Fitting a minibinder to ribosomal protein S30

The binding site on 30S ribosomal protein S30 from an Opitutae bacterium poses a problem of mixed chemistry. Its strands offer backbone hydrogen bonds and greasy side chains, while a neighboring helix carries positively charged lysine and arginine. A binder has to cover the nonpolar surface without stranding polar groups away from water.

The target sequence: MKNNLILSGLHFDLKDGHKNLVSEKMEKIFKHEEKIIRARIELEHDPKSSSHKDEFIAKGHLELKGSTITISTASDNINKSVDDLVEKLDRGLRRRSRLRRVKRKQSSLQDLPYAA

The starting binder, 85 residues long: GFSDEEIIEILMDNYLKVRKEFRDLFSEYNKENGIDEDDAYTEEDYEEIYRRGKRKYGKKFIKFLEKLLKEDKKKKRTEIEIDLN

Folding the sequences together gives this model.
């Protein structure tokens, strides 16, 4: 299956190095979850951070059938923010799978056993 | 005003700023749902956090999110799609 990865920048100059980094890190995500329709990663530079701890932001959106997983991370280094982002996205995929199984069971239990 | 849909979207897009200002909403939600620190959230998670924030903080929460939405609309985004072969 073809992997759909979109990388964008907000106040951040995207270069080949950033494309390679994000592609490499996201490869693990796509291998782990084949049902991802599209992954959108946005790299942002926020110069208003007074502490520089939140200066570089990585935002991730994983589109799956019927739902989306979303998180943002920030640090003083864009590479670290991307690493953190990928880790959290992977954990979020596992949590989403658990929650969808629970929701399906609750919906089934709420079904009326009689014709309405 | 802004629609609930728009406000929820800005909550998602500005998660870090909202979490910093309203830390208890996220920490309480995480504990109740077995979420390890800052795991990625589903759309349903953000919808529930929004409802809880409205209930607990009322207009303070809504005005904060509306401020972020107005600031976000002023931002100029330079989008570059990278075709990964």

All structures and binding outcomes here are computed, not measured. Each design mutates the best binder so far, called the baseline.

1. Quick sanity check on Leu16 to Phe with Tyr46 to Asp: gain, loss, or wash? A predicted loss. In the baseline, Leu16 on the binder's first helix rests against target Ser72, Thr73 and Ala74, while Tyr46 on its third helix touches target Thr70 and hydrogen-bonds to its backbone. The mutant cannot be placed reliably, so its contacts are unknown and neither mutation can be singled out.

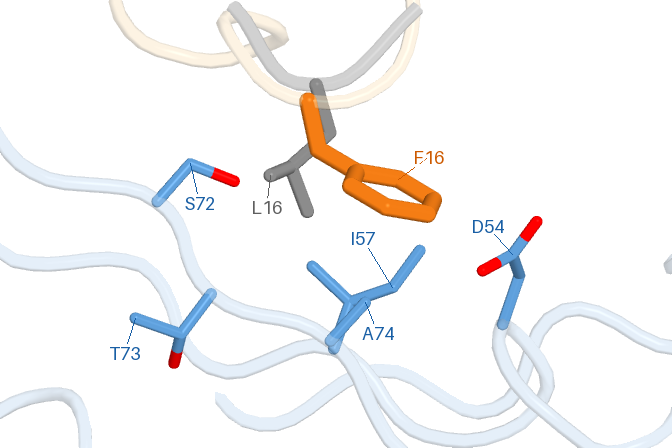
Leu16 to Phe, with the old side chain in gray, the new one in orange, and target Asp54, Ile57, Ser72, Thr73 and Ala74 in blue. Only one of the repeated predictions is pictured each time, with dashes for its possible hydrogen bonds; the text counts only contacts that most of the models share.

2. Is the Met12 to Phe variant going to bind the target worse? Yes, far worse, by prediction. Met12, on the binder's first helix, only grazes target Thr70 and Ser72. A rigid ring may not fit where flexible methionine does, but the modelled complex is too uncertain to confirm that.

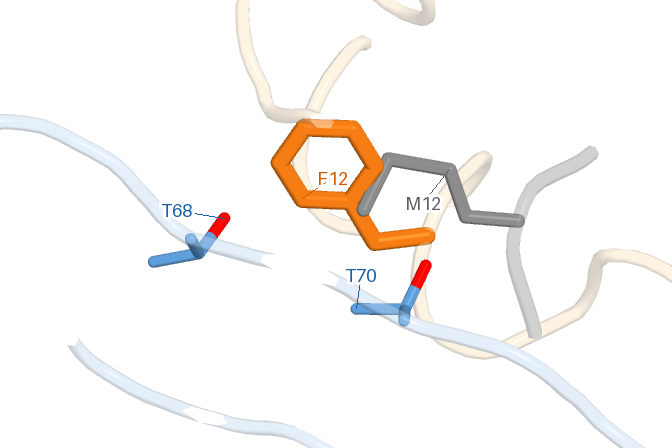
Met12 to Phe, with target Thr68 and Thr70.

3. Is Ala40 to Leu with Tyr41 to Arg expected to enhance or reduce affinity? Neither, by prediction, so the baseline stays. In this binder loop, leucine keeps alanine's contacts with target Ile71 and Leu89 and adds Ile69, Gly92 and Leu93. Arginine keeps the backbone hydrogen bond to target Thr70 but lacks tyrosine's contact with Ile71. The gains and losses may simply cancel.

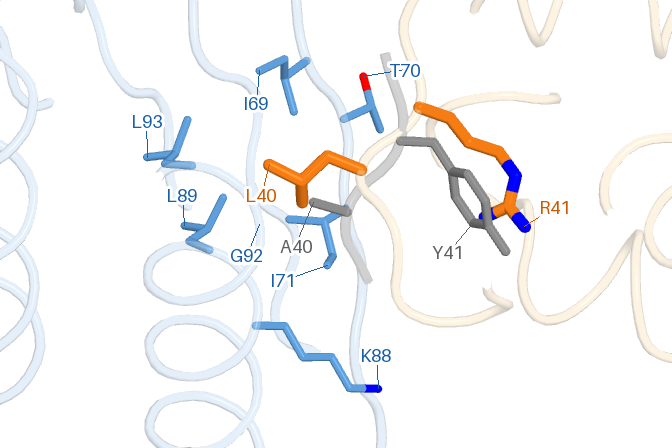
Ala40 to Leu and Tyr41 to Arg, with target Ile69, Thr70, Ile71 and Leu89.

4. Asp36 to Glu with Tyr41 to Glu: gain, loss, or wash? A computed loss. Either acid at binder loop position 36 only skims target Arg91. The binder's new Glu41 holds the backbone bond to target Thr70 but gives up Ile71, and binder Asp38 loses its salt bridge to target Lys88. Either loss could contribute.

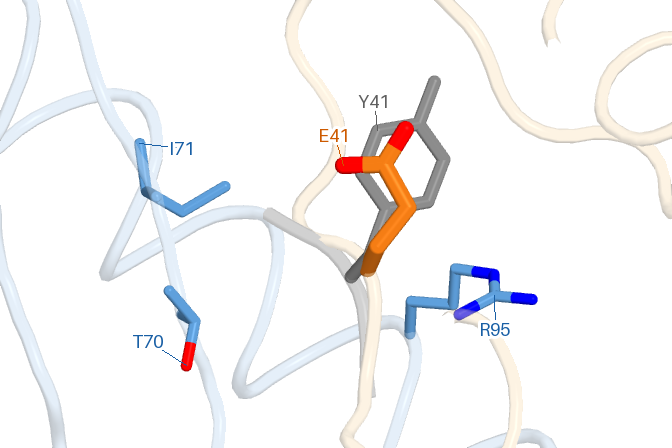
Tyr41 to Glu, with target Thr70, Ile71 and Arg95.

5. Will Ala40 to Leu on its own bind worse? Yes, the prediction is far worse. Alanine's methyl group sits against target Ile71 and Leu89, whereas the leucine variant finds no dependable placement. Bulk alone cannot be the reason, since the same leucine is tolerated beside binder Arg41 in design 3. Its effect seems to depend on its neighbor.

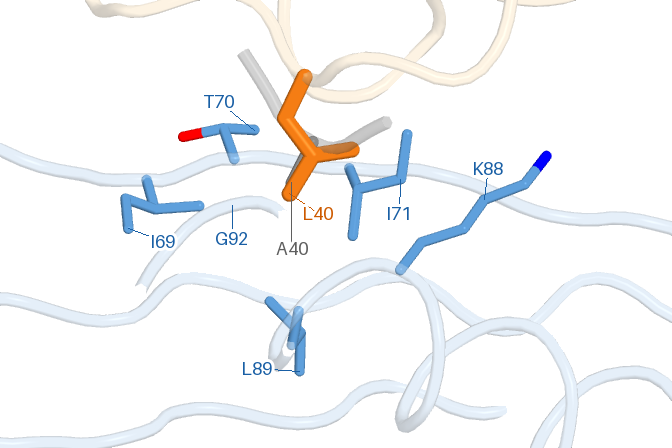
Ala40 to Leu, with target Ile69, Ile71, Lys88 and Leu89.

6. Should Tyr15 to Gln with Tyr41 to Asp raise or lower affinity? It is expected to lower it. Both binder tyrosines, one on the first helix and one in the loop, lean on target Ile71. Smaller polar groups plausibly cover that greasy side chain less well, although the mutant's position is too doubtful to tell.

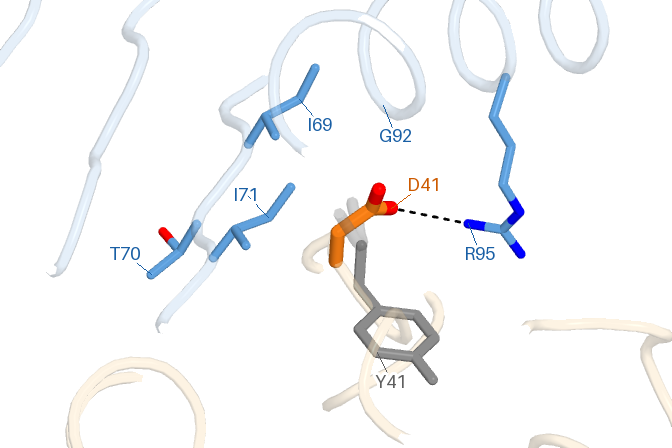
Tyr41 to Asp, with target Ile69, Thr70, Ile71 and Arg95.

7. Quick check on Met12 to Phe with Leu16 to Tyr: gain, loss, or wash? A large predicted loss. The original residues face the target strand from Thr70 to Ala74, and no trustworthy complex emerges with their replacements. Binder Phe12 already does comparable damage alone, so this says little about the tyrosine.

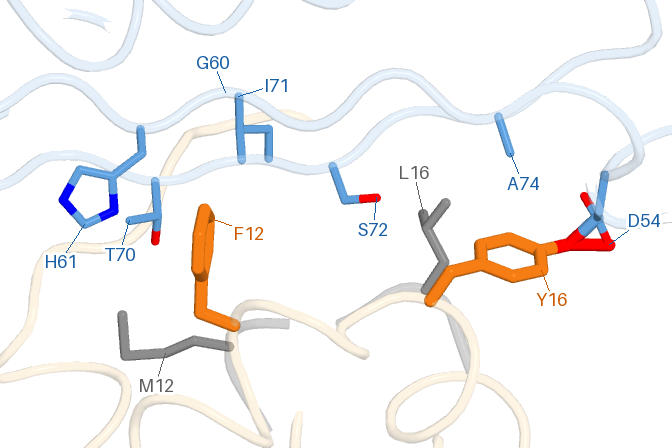
Leu16 to Tyr and Met12 to Phe, with target Asp54, Thr70, Ser72 and Ala74.

8. Is the variant with Thr42 to Asn and Lys75 to Met going to bind worse? Yes, as modelled. Both are binder loop positions: Thr42 brushes target Thr68 and Arg95, while Lys75 lies against target His11 and pairs with Glu44. Neutral methionine cannot form that salt bridge, a possible cause, though the new contacts cannot be read with confidence.

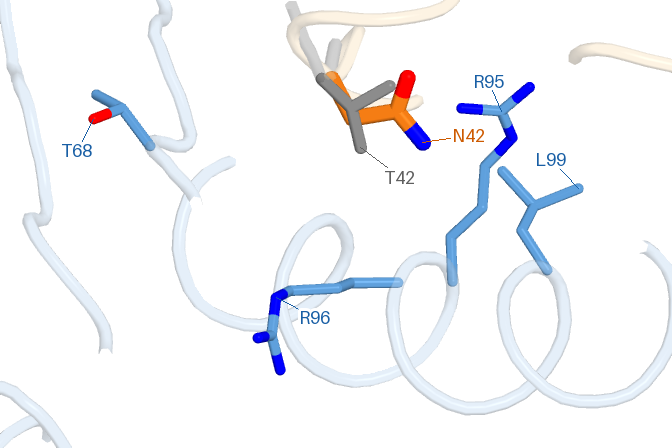
Thr42 to Asn, with target Thr68, Arg95, Arg96 and Leu99.

9. Is Leu16 to Trp with Asp45 to Glu expected to be affinity-enhancing or affinity-reducing? Expected to be strongly enhancing, and both mutations enter the baseline. Tryptophan keeps target Ser72 and Ala74, trades Thr73 for Asp54 and Ile57, and adds a backbone hydrogen bond to Ser72. On the binder's third helix, Glu45 preserves the salt bridge to target Arg95, which now also bonds with binder Asp39 and the backbone of binder Ala40. The broad ring's reach is an appealing explanation, but the longer acid may matter too.

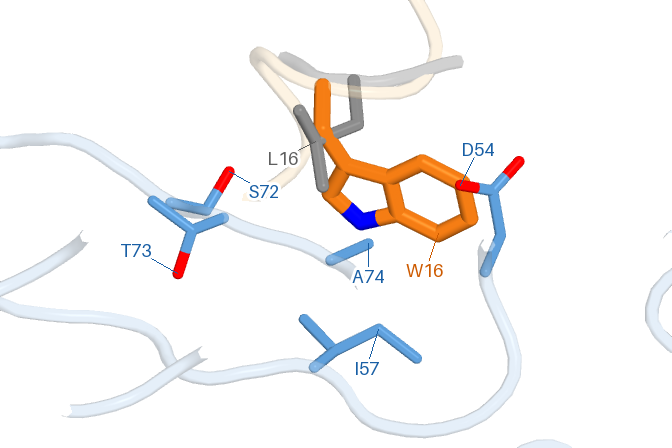
Leu16 to Trp, with target Asp54, Ile57, Ser72, Thr73 and Ala74.

10. Asp39 to Trp: gain, loss, or wash? A large computed loss. This loop aspartate forms salt bridges with target Arg91 and Arg95, whereas tryptophan merely lies against them and Gly92. Binder Asp36 and Asp38 also lose their bridges to target Arg91 and Lys88, respectively, suggesting that the bulky ring unsettles the surrounding loop.

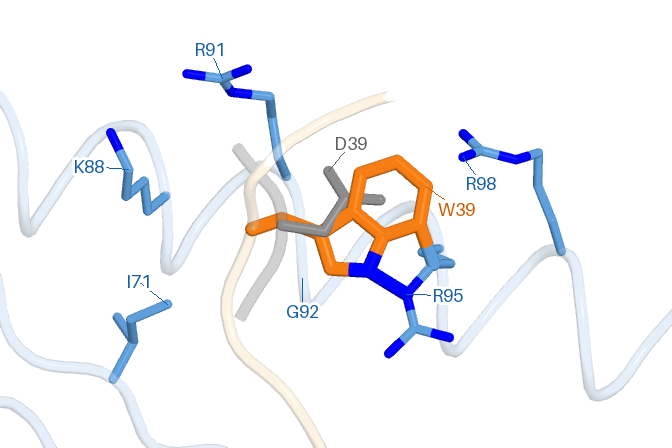
Asp39 to Trp, with target Lys88, Arg91, Gly92 and Arg95.

11. Will the Ile35 to Leu variant bind worse? Yes, it is predicted to. Both isomers touch target Arg95 from the binder's loop, but with leucine, binder Asp36 and Asp38 lose their salt bridges to target Arg91 and Lys88. Moving a side-chain branch may be enough to alter how the loop sits.

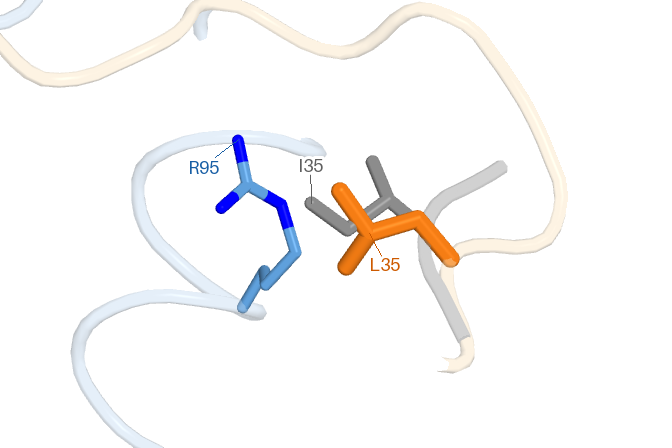
Ile35 to Leu, with target Arg95.

12. Should Tyr41 to Trp strengthen or weaken binding? It is expected to weaken it greatly. The backbone hydrogen bond to target Thr70 survives, but the larger ring fails to keep tyrosine's contact with Ile71. Ring shape may matter, though that lost contact hardly explains so large a drop.

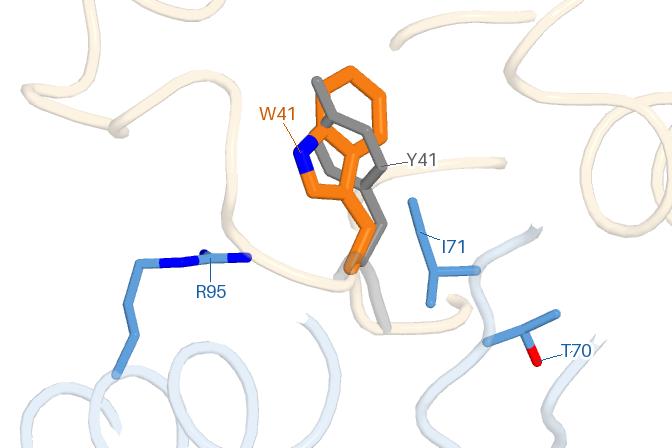
Tyr41 to Trp, with target Thr70, Ile71 and Arg95.

13. Quick check on Ile35 to Val with Lys76 to Tyr: gain, loss, or wash? A predicted loss. Valine still meets target Arg95. In the binder's tail, Lys76 makes a backbone hydrogen bond to target His11, while tyrosine only brushes Gly9, Leu10 and His11. Other tail contacts rearrange as well, and the cost cannot be assigned to either mutation.

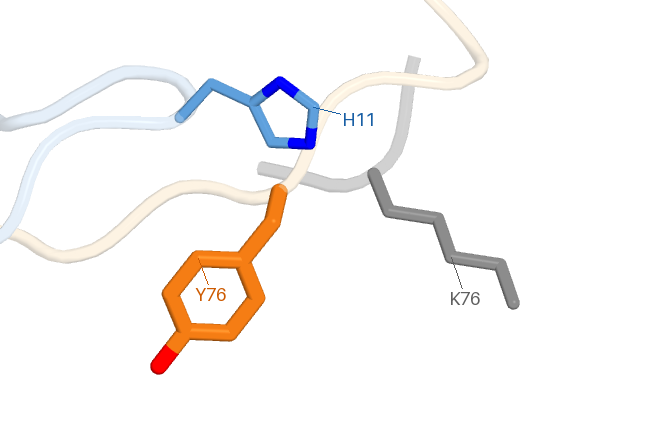
Lys76 to Tyr, with target His11.

14. Is the Met12 to Asn variant going to bind worse? Yes, in the prediction. In the current baseline, methionine nestles against target Thr70, which the shorter, polar asparagine scarcely reaches. Binder Asp39 also loses its salt bridge to target Arg91. Together with the phenylalanine results, this suggests a preference for a long, flexible, nonpolar chain.

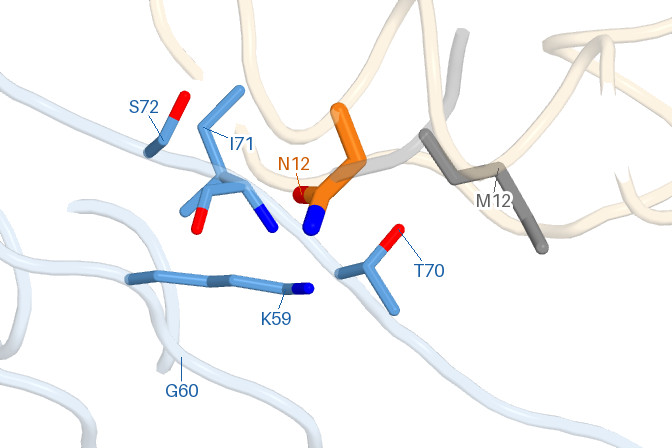
Met12 to Asn, with target Lys59, Thr70 and Ser72.

15. Is Trp16 to Tyr with Ile80 to Val expected to enhance or reduce affinity? Expected to enhance it, so both are carried forward. Tyrosine retains target Ile57, Ser72 and Ala74 and the backbone bond to Ser72, with less contact to Asp54. Binder position 80, in the tail, stays at the fringe of target Leu7 and Ser8, while binder Asp83 picks up target Ile6. A smaller ring apparently suffices, but the contacts do not reveal which mutation helps.

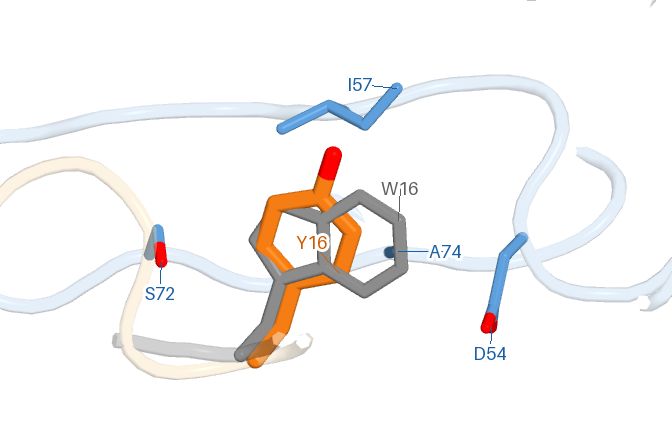
Trp16 to Tyr, with target Asp54, Ile57, Ser72 and Ala74.

16. Tyr16 to Leu with Tyr41 to Leu: gain, loss, or wash? A large predicted loss. Binder Leu16 touches target Ser72 and Thr73 but forfeits Ile57, Ala74 and the backbone bond to Ser72. Binder Leu41 loses both the backbone pairing with target Thr70 and the contact with Ile71. The binder shifts on the target, consistent with losing its footholds along this strand.

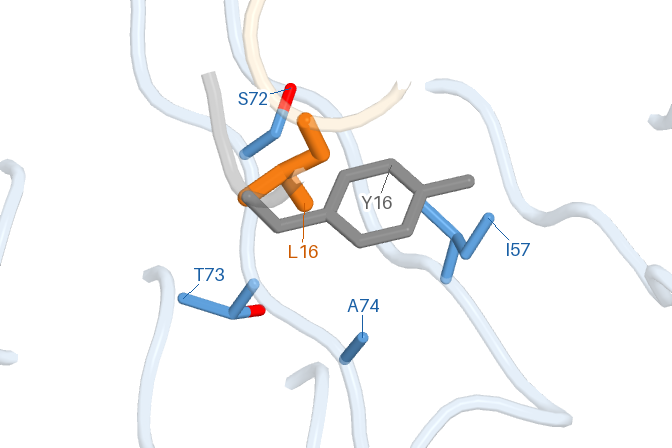
Tyr16 to Leu, with target Ile57, Ser72, Thr73 and Ala74.

17. Will the Asp39 to Leu variant bind worse? No, it is predicted to bind better, and it becomes the baseline. Leucine stays against target Arg91 and Arg95, though the salt bridges vanish, as does the bond from binder Ala40's backbone to Arg95. Arginine has a hydrocarbon stem, and leucine may cover it without the cost of stripping water from an acid. Tryptophan's poor showing here therefore probably reflects size or shape more than missing charge.

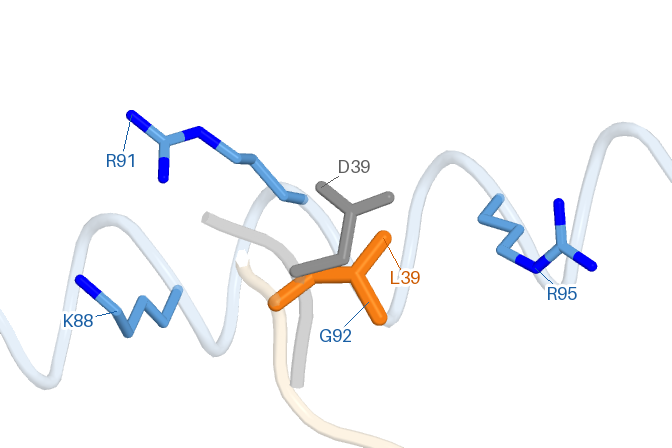
Asp39 to Leu, with target Lys88, Arg91, Gly92 and Arg95.

18. Should Ala40 to Ser with Glu43 to Ala raise or lower affinity? It is expected to lower it sharply. Serine still touches target Ile71 and hydrogen-bonds to the backbone of Lys88, but loses alanine's contacts with Ile69 and Leu89. On the binder's third helix, position 43 goes from grazing target Thr68 to pairing with its backbone. A hydroxyl in a greasy niche is the likelier culprit, though neither mutation is tested alone.

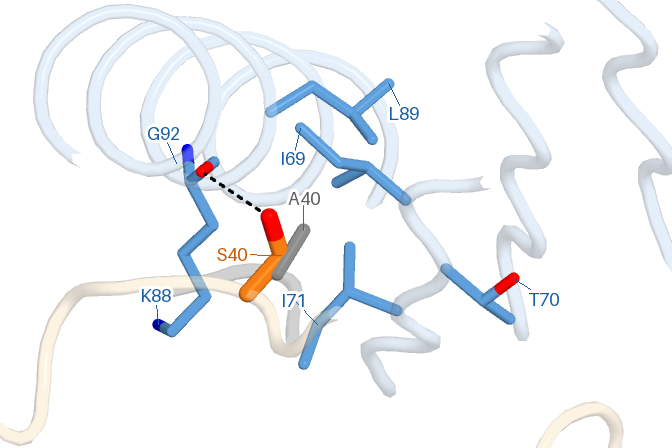
Ala40 to Ser, with target Ile69, Ile71, Lys88 and Leu89.

The best binder overall is design 17, which differs from the start by Leu16 to Tyr, Asp39 to Leu, Asp45 to Glu and Ile80 to Val. Its interface is modelled with confidence, and it is predicted to bind far better than the starting design.

Its sequence: GFSDEEIIEILMDNYYKVRKEFRDLFSEYNKENGIDEDLAYTEEEYEEIYRRGKRKYGKKFIKFLEKLLKEDKKKKRTEVEIDLN

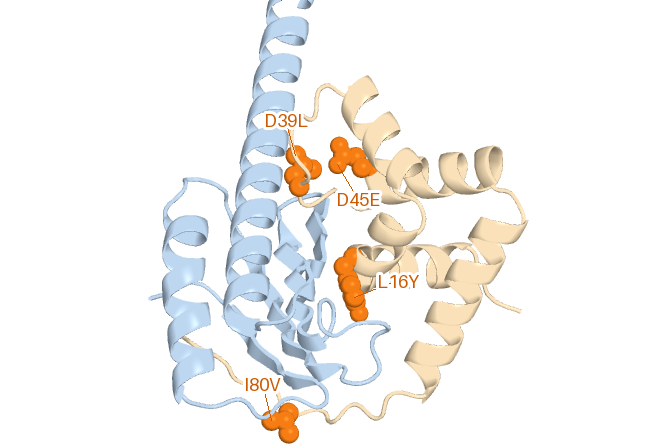
The final complex, with the target in pale blue, the binder in pale orange, and side chains that differ from the start as orange spheres.

So what does this target want? Along its strand from Ile69 to Ala74, the predictions favor backbone hydrogen bonds flanked by well-fitted side chains. On the binder, that means flexible methionine at 12, tyrosine at 15, 41 and 46, and tyrosine or tryptophan at 16 to reach target Ile57, although positions 15, 16 and 46 change only alongside other mutations. Alanine is the safest choice at binder position 40, against target Ile69, Ile71 and Leu89.

At the target's Arg91 and Arg95, the predictions favor a mix of grease and charge: binder Ile35 and Leu39 lie against the arginines, while binder Glu37 and Glu45 supply salt bridges. In the best design's tail, Lys75 and Arg77 meet target Glu44 and Glu42, and binder Ile82 and Leu84 pair with the backbone of target Leu7 and Leu5.

The predictions argue against phenylalanine or asparagine at binder position 12, leucine at 35, tryptophan at 39 or 41, and leucine on its own at 40. Matching the shape of each spot appears to count for more than adding bulk or answering every positive charge with an acid.